User: The target is the phosphohistidine phosphatase SixA from Geovibrionaceae.

Target sequence: MEKTGGKSLFNVRINQVNVMRQYFIRHAHAQERHEWEEDDMLRPLTAEGKRRMELAARRYFSMYPAPYHVVTSEAVRAMQTAEIVCGVTKGELVREPLLNPGADIACWLEAVKKLPGNTTTAFVGHEPDMTDFLSFYMAGSSMEIVLKKGSICHLENRHLVNLVQQKLLTD

Starting nanobody, numbered sequentially along the chain: QVQLVESGGGLVQVGGSLRLSCVVSGSDFDRYDVGWYRQAPGKRREMVADIRRRGKIEYAGSVKGRFTISRDNAKKTSYLQMNNVKPEDTGVYYCRLIGAKTYWGQGTQVTVSS

Backbone model:
Amino acid sequence: MEKTGGKSLFNVRINQVNVMRQYFIRHAHAQERHEWEEDDMLRPLTAEGKRRMELAARRYFSMYPAPYHVVTSEAVRAMQTAEIVCGVTKGELVREPLLNPGADIACWLEAVKKLPGNTTTAFVGHEPDMTDFLSFYMAGSSMEIVLKKGSICHLENRHLVNLVQQKLLTD
Amino acid sequence: QVQLVESGGGLVQVGGSLRLSCVVSGSDFDRYDVGWYRQAPGKRREMVADIRRRGKIEYAGSVKGRFTISRDNAKKTSYLQMNNVKPEDTGVYYCRLIGAKTYWGQGTQVTVSS
Repeated sequence: MEKTGGKSLFNVRINQVNVMRQYFIRHAHAQERHEWEEDDMLRPLTAEGKRRMELAARRYFSMYPAPYHVVTSEAVRAMQTAEIVCGVTKGELVREPLLNPGADIACWLEAVKKLPGNTTTAFVGHEPDMTDFLSFYMAGSSMEIVLKKGSICHLENRHLVNLVQQKLLTD
Repeated sequence: QVQLVESGGGLVQVGGSLRLSCVVSGSDFDRYDVGWYRQAPGKRREMVADIRRRGKIEYAGSVKGRFTISRDNAKKTSYLQMNNVKPEDTGVYYCRLIGAKTYWGQGTQVTVSS
């Protein structure tokens, strides 16, 4: 029986093969920032953004293993993206403030570290935080990566398997 | 208590230049994107320029090539350099911090005289 402190993230489901599988997803298309005068954390996805994200998630996770957990920033646009992915994959949605906009590499590392090294997890977050983290995580240095909204970066044991812009899954 | 103080506004002749500053206190400035917005009398507030914390920049089409946004994280300050100003640039200019929370400054008036 696993004994966890009161803030344990999961009763953990693990891969039968000793592989750490991670998906890093930039939130889907949201309403325009400059046209949204309320708190930016509340800015939601557009209807089209939701539709395209669902199509992309269905396509990608029909070909690759579904995440057991979908860990998301608390920004509404990220939570809505994570909810769509959970609807497709039946994964457990987990809110993680460490991924909120402005997260530095240390925040992202801490969030990723909460999970065992042999599970399958999706992380939903923001630019440029995610590409900053991914460059460090994969290469230990700066890399110029384009990660458009709704795109999926797929790692296994910290090695890049796929980086797929949403357009390739929906058009 | 996060405070944003804009300064550098005033009267400027058509074709002239003006530099606005936004000094931020009470926050981890490095974790926020900065936007500059303006509002003319009777009009909606509109984005002018935006600079992300990693330096990526976006301009409204009406100011591209004439205005330059920058930031100095050590001074917790963003600048908006306004060159070749036009009458339609008249308005109150606001800075905005965008991140885990959103903060607005009080605004500084820019008036372009012909």

Advisor: Every structure here is a computed model of target and binder, and every outcome is a prediction, not a measurement.

User: What does R53H do in the binder's CDR2?

Advisor: Predicted affinity falls. Arg53 packs against the target's Pro128 and forms a salt bridge with Asp129, whereas the variant has no reliable binding pose. Histidine is shorter and mostly neutral, so it probably cannot keep that pairing.

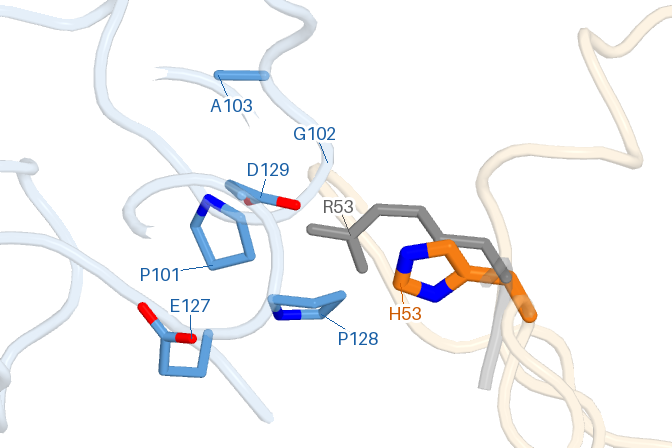
R53H near the target's Pro128 and Asp129, with the old side chain gray, the new one orange and target residues blue. The close-ups each come from a single predicted structure, whose polar contacts are dashed; the text goes by what most predictions agree on, which may be fewer bonds.

User: And D50Q, also in CDR2?

Advisor: It lowers predicted affinity. Asp50 forms a salt bridge with the target's Arg33, and with glutamine the binder's placement becomes uncertain. An amide can hydrogen-bond, but the negative charge seems to matter.

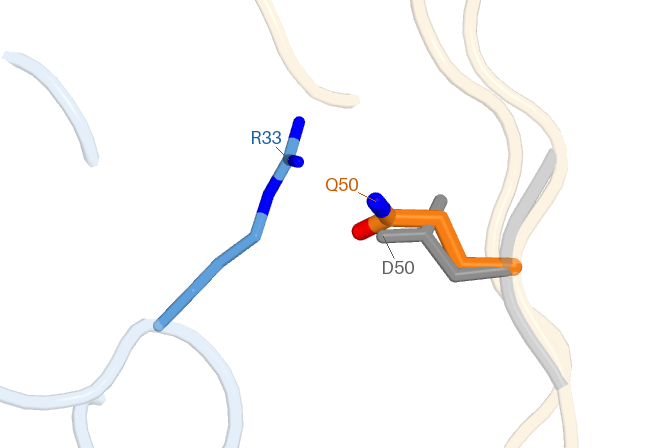
D50Q overlaid on the earlier pose, beside the target's Arg33.

User: What about R31L, R53K and R96E together?

Advisor: Predicted affinity drops. In the reference, CDR1's Arg31 lies against the target's Gly102 and pairs with Asp104, Arg53 pairs with Asp129, and CDR3's Arg96 hydrogen-bonds to the Trp36 backbone. No dependable pose remains. Losing positive charge against an acidic surface could explain this, but no single mutation can be blamed.

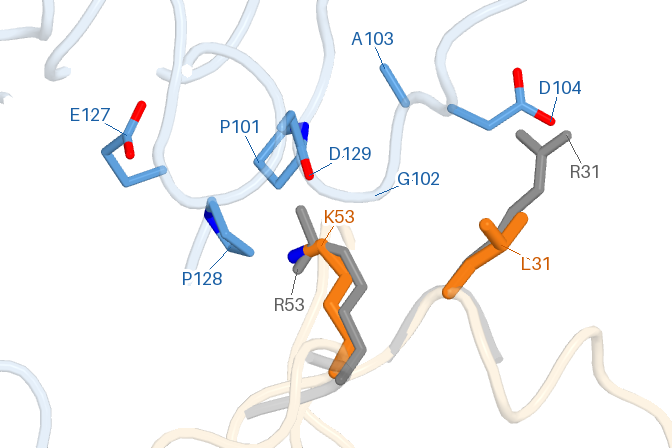
R53K and R31L on the earlier pose, with the target's Gly102, Asp104, Pro128 and Asp129.

User: Next come R52K and R54T in CDR2, with K101Y in CDR3.

Advisor: Together they reduce predicted affinity. Arg52 rests against the target's Arg33 despite their like charges, Arg54 touches Pro128 and pairs with Asp132, and Lys101 has no stable contact. The variant cannot be placed confidently, and the three effects are inseparable.

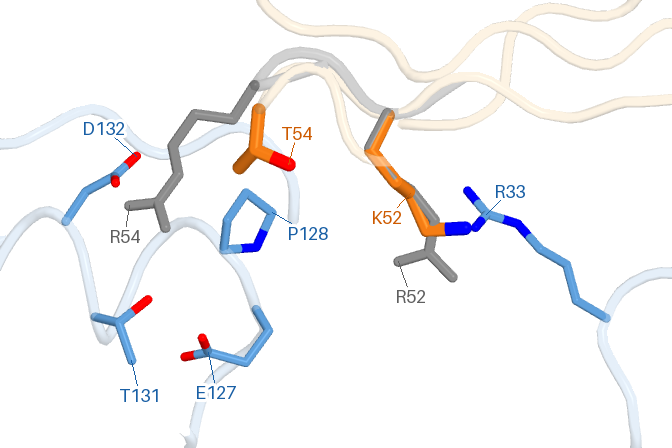
R54T and R52K on the earlier pose, near the target's Arg33, Pro128 and Asp132.

User: How does D30N in CDR1 fare?

Advisor: Predicted affinity rises, making this the reference. Neither Asp30 nor Asn30 touches the target consistently, so contacts do not explain the gain. Shedding a negative charge may suit the largely acidic site.

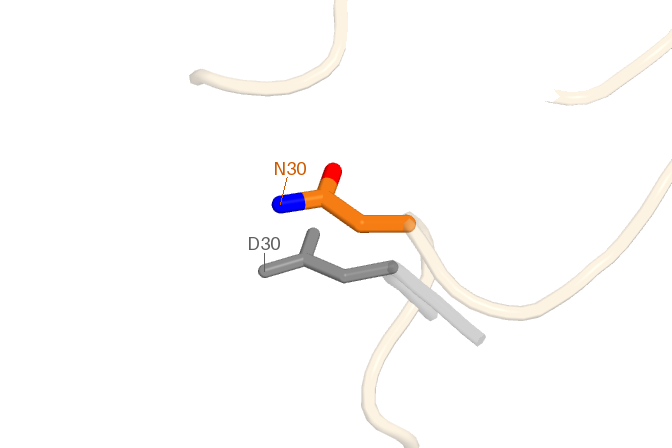
D30N, with no target residue close enough to draw.

User: And T102D in CDR3?

Advisor: This raises predicted affinity and joins D30N in the reference. Like threonine, aspartate hydrogen-bonds to the backbone of the target's Asp40, and it adds packing against Asp39. That fit may outweigh the repulsion between the neighboring carboxylates.

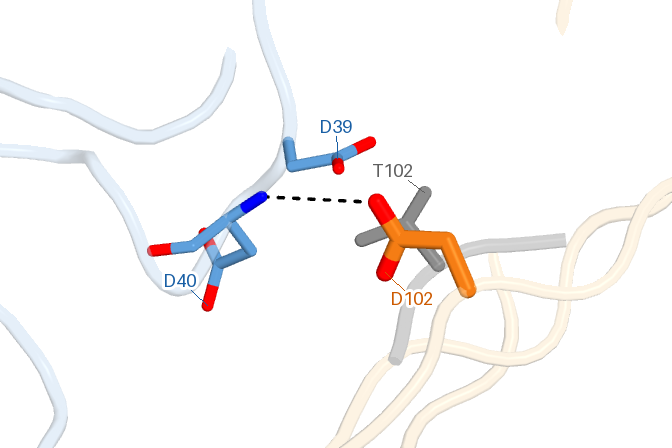
T102D beside the target's Asp39 and Asp40.

User: Suppose R53E, I98F and A100V are combined.

Advisor: Predicted affinity falls sharply, with no trustworthy pose. In the reference, Arg53 bonds to the target's Glu127 backbone and Asp129. In CDR3, Ile98 packs against the target's Arg33 and Asp40, while Ala100 grazes Met41, Asn100 and Pro101. Charge reversal beside acidic residues and added bulk are both plausible causes.

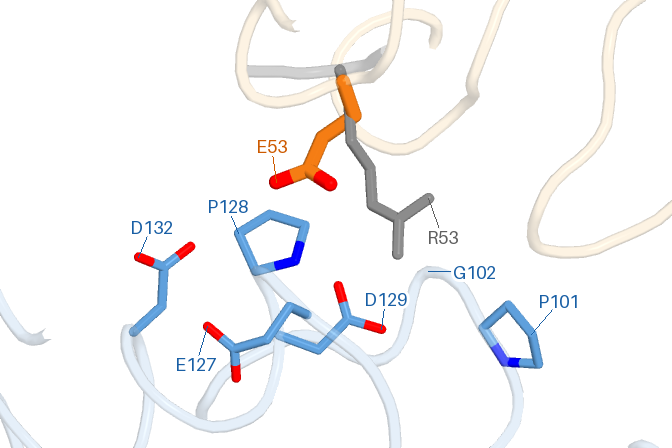
R53E on the earlier pose, near the target's Glu127, Pro128 and Asp129.

User: What does K101S do alone?

Advisor: Predicted affinity goes down. Neither side chain holds a steady target contact, but the neighboring Asp102 loses its hydrogen bond to the target's Asp40 backbone, suggesting an indirect effect through the loop.

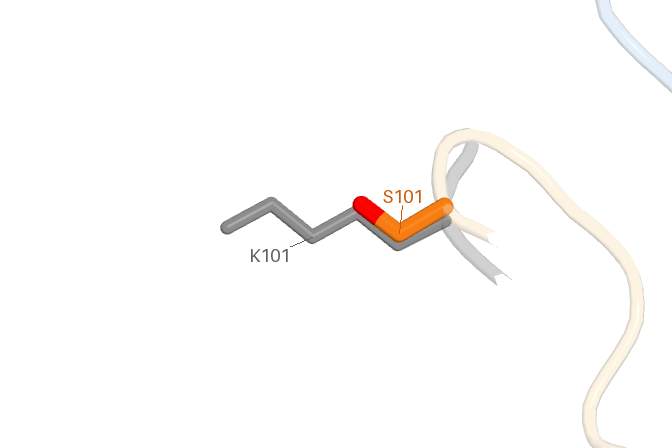
K101S, with no target residue within drawing range.

User: How about R96G?

Advisor: The fall in predicted affinity is large. Arg96 now only brushes the target's Glu38, Asp39 and Asp40, yet glycine leaves the pose unresolved. Arginine may offset that acidic run's charge or support CDR3's shape.

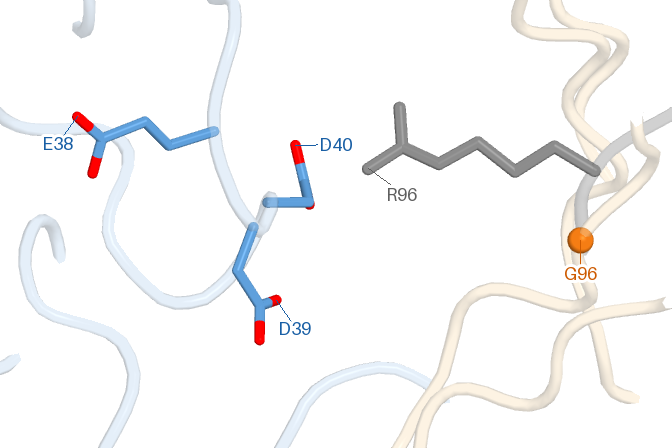
R96G near the target's Glu38, Asp39 and Asp40.

User: And A100G?

Advisor: Predicted affinity drops steeply. Alanine lightly touches the target's Met41, Asn100 and Pro101, while glycine makes a backbone-to-backbone hydrogen bond with Pro101. The binder's Arg53 also trades its Glu127 backbone bond for a salt bridge with Asp132. These contacts do not readily explain the loss; glycine may make CDR3 too flexible.

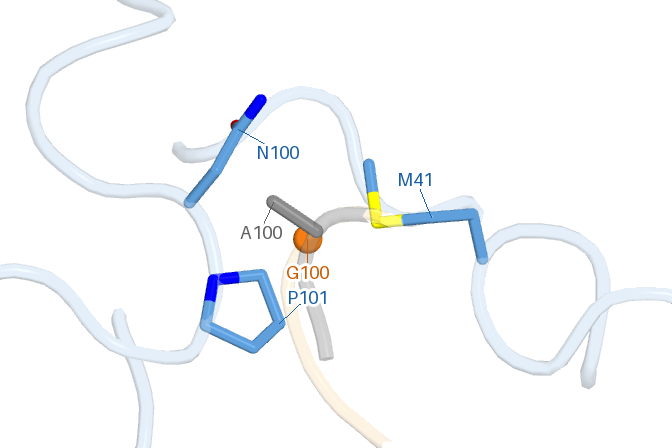
A100G beside the target's Met41, Asn100 and Pro101.

User: What happens with D102H?

Advisor: It cuts predicted affinity heavily. Asp102 sits against the target's Asp39 and bonds to the Asp40 backbone, while histidine gives no convincing pose. Since threonine also makes that bond, a small polar side chain may fit where a ring cannot.

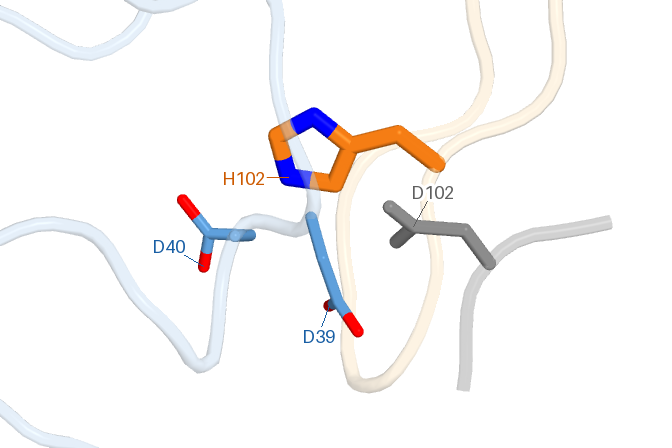
D102H next to the target's Asp39 and Asp40.

User: Now take R52E, R54G and K101S together.

Advisor: Predicted affinity rises, and all three enter the reference. Glu52 only skims the target's Arg33, ending Arg52's like-charge contact. Gly54 gives up the Asp132 salt bridge and scarcely reaches Pro128, but Arg53 gains packing against the target's Pro101 and Gly102. Ser101 still has no steady contact, and Asp102 again loses its Asp40 bond. Because K101S alone lowers predicted affinity, the CDR2 pair probably drives the gain, perhaps by easing repulsion and letting Arg53 settle.

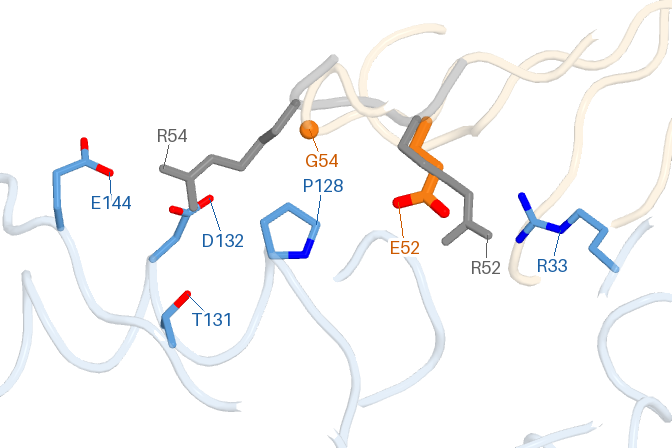
R54G and R52E near the target's Arg33, Pro128 and Asp132.

User: What does I98N do?

Advisor: Predicted affinity falls a long way. Ile98 packs against the target's Arg33 and Asp40, and asparagine yields no credible pose. Even charged residues have nonpolar stretches, which isoleucine likely covers better than an amide.

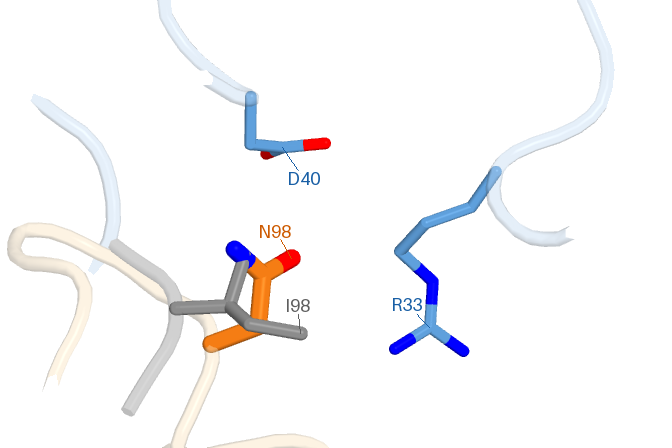
I98N beside the target's Arg33 and Asp40.

User: And D33P in CDR1?

Advisor: A steep fall in predicted affinity follows. The binder's Asp33 packs and forms a salt bridge with the target's Arg33. Proline removes the charge and constrains the backbone, either of which could explain why the pose becomes uncertain.

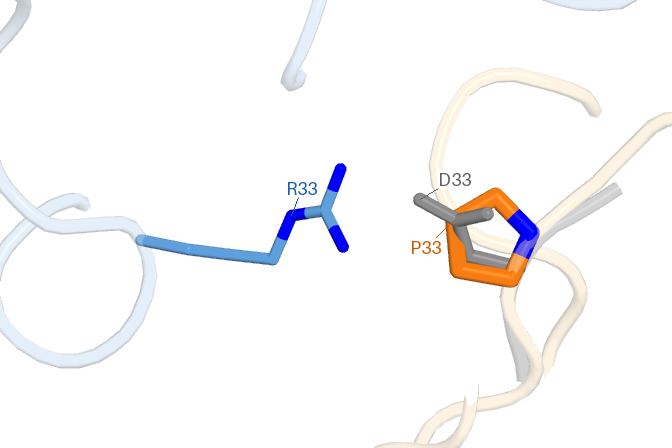
D33P on the earlier pose, beside the target's Arg33.

User: How does G99D in CDR3 turn out?

Advisor: Predicted affinity is much lower. Gly99 just grazes the target's Met41 and Pro101, and the aspartate variant has no settled pose. There may be no room for a side chain, or the loop may need glycine's backbone angles.

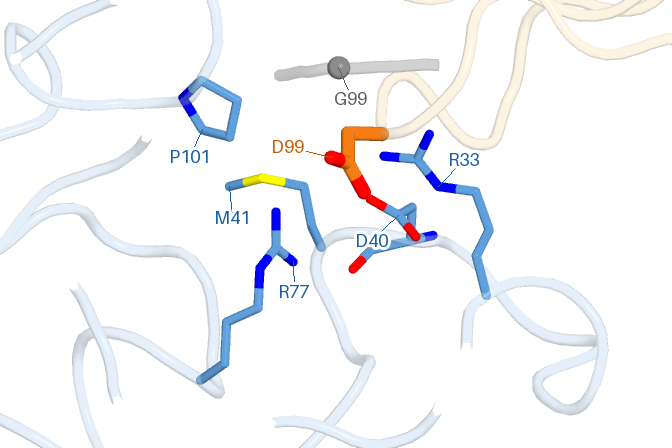
G99D on the earlier pose, near the target's Asp40, Met41 and Pro101.

User: What about R53L?

Advisor: Predicted affinity plunges, and no reliable pose emerges. Arg53 now packs against the target's Pro101, Gly102 and Pro128 while bonding to the Glu127 backbone and Asp129. Leucine could supply some packing but neither polar interaction, again suggesting that reach and charge matter.

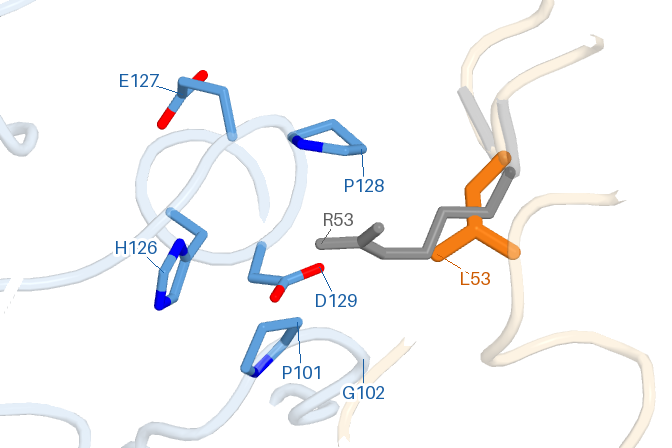
R53L on the earlier pose, among the target's Pro101, Glu127, Pro128 and Asp129.

User: And I98L, G99L and D102V together?

Advisor: They lower predicted affinity greatly, leaving the placement doubtful. The mutations reshape Ile98's contact with the target's Arg33 and Asp40, add bulk near Met41 and Pro101, and remove the acid near Asp39. Crowding at the binder's position 99 would fit the G99D result, but is not isolated here.

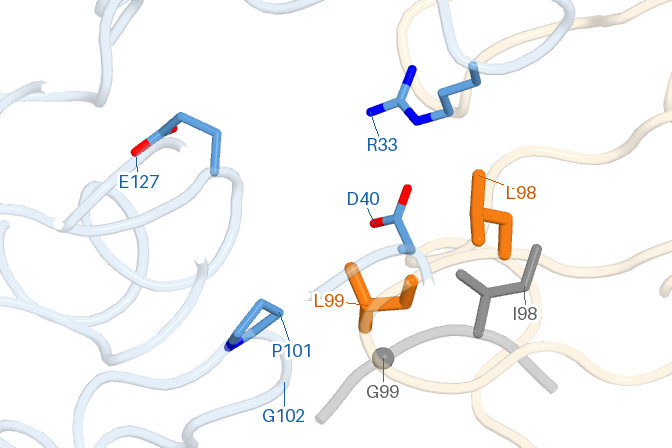
I98L and G99L near the target's Arg33, Asp40 and Pro101.

User: Which design comes out best?

Advisor: The reference carrying D30N, R52E, R54G, K101S and T102D. Its interface is modeled confidently, and its predicted affinity is far above the starting nanobody's.

Its sequence: QVQLVESGGGLVQVGGSLRLSCVVSGSDFNRYDVGWYRQAPGKRREMVADIERGGKIEYAGSVKGRFTISRDNAKKTSYLQMNNVKPEDTGVYYCRLIGASDYWGQGTQVTVSS

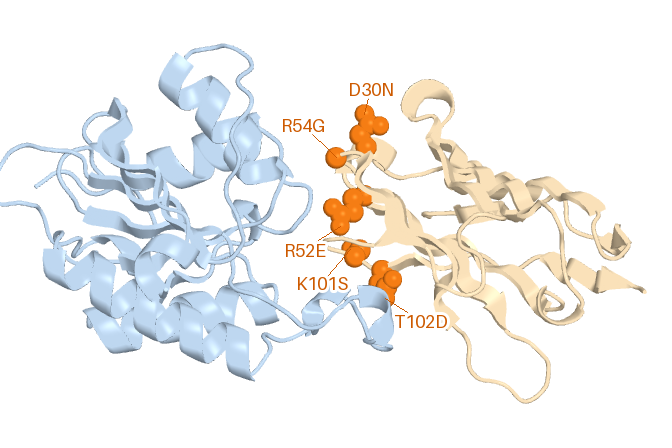
The final complex, target pale blue and binder pale orange, with side chains that differ from the start as orange spheres.

User: What does this target want from a binder?

Advisor: The predictions favor surrounding the target's Arg33 with acids at binder positions 33 and 50 and a hydrophobic isoleucine at 98. They also favor arginine at 53, reaching the target's Glu127 backbone and Asp129, and at 96, which now bonds to the Glu38 backbone. The binder's Arg31 pairs with Asp104 and its framework Met47 packs against His34, though neither is tested alone.

In the binder's CDR3, the models prefer glycine at 99, alanine at 100 and a small polar residue, best aspartate, at 102. Asparagine beats aspartate at 30, while Glu52 and Gly54 are supported only in combination.

The changes to avoid, by these predictions, are neutralizing the acids facing the target's Arg33, replacing the binder's Arg53 or Arg96, making position 98 polar, and crowding or loosening CDR3.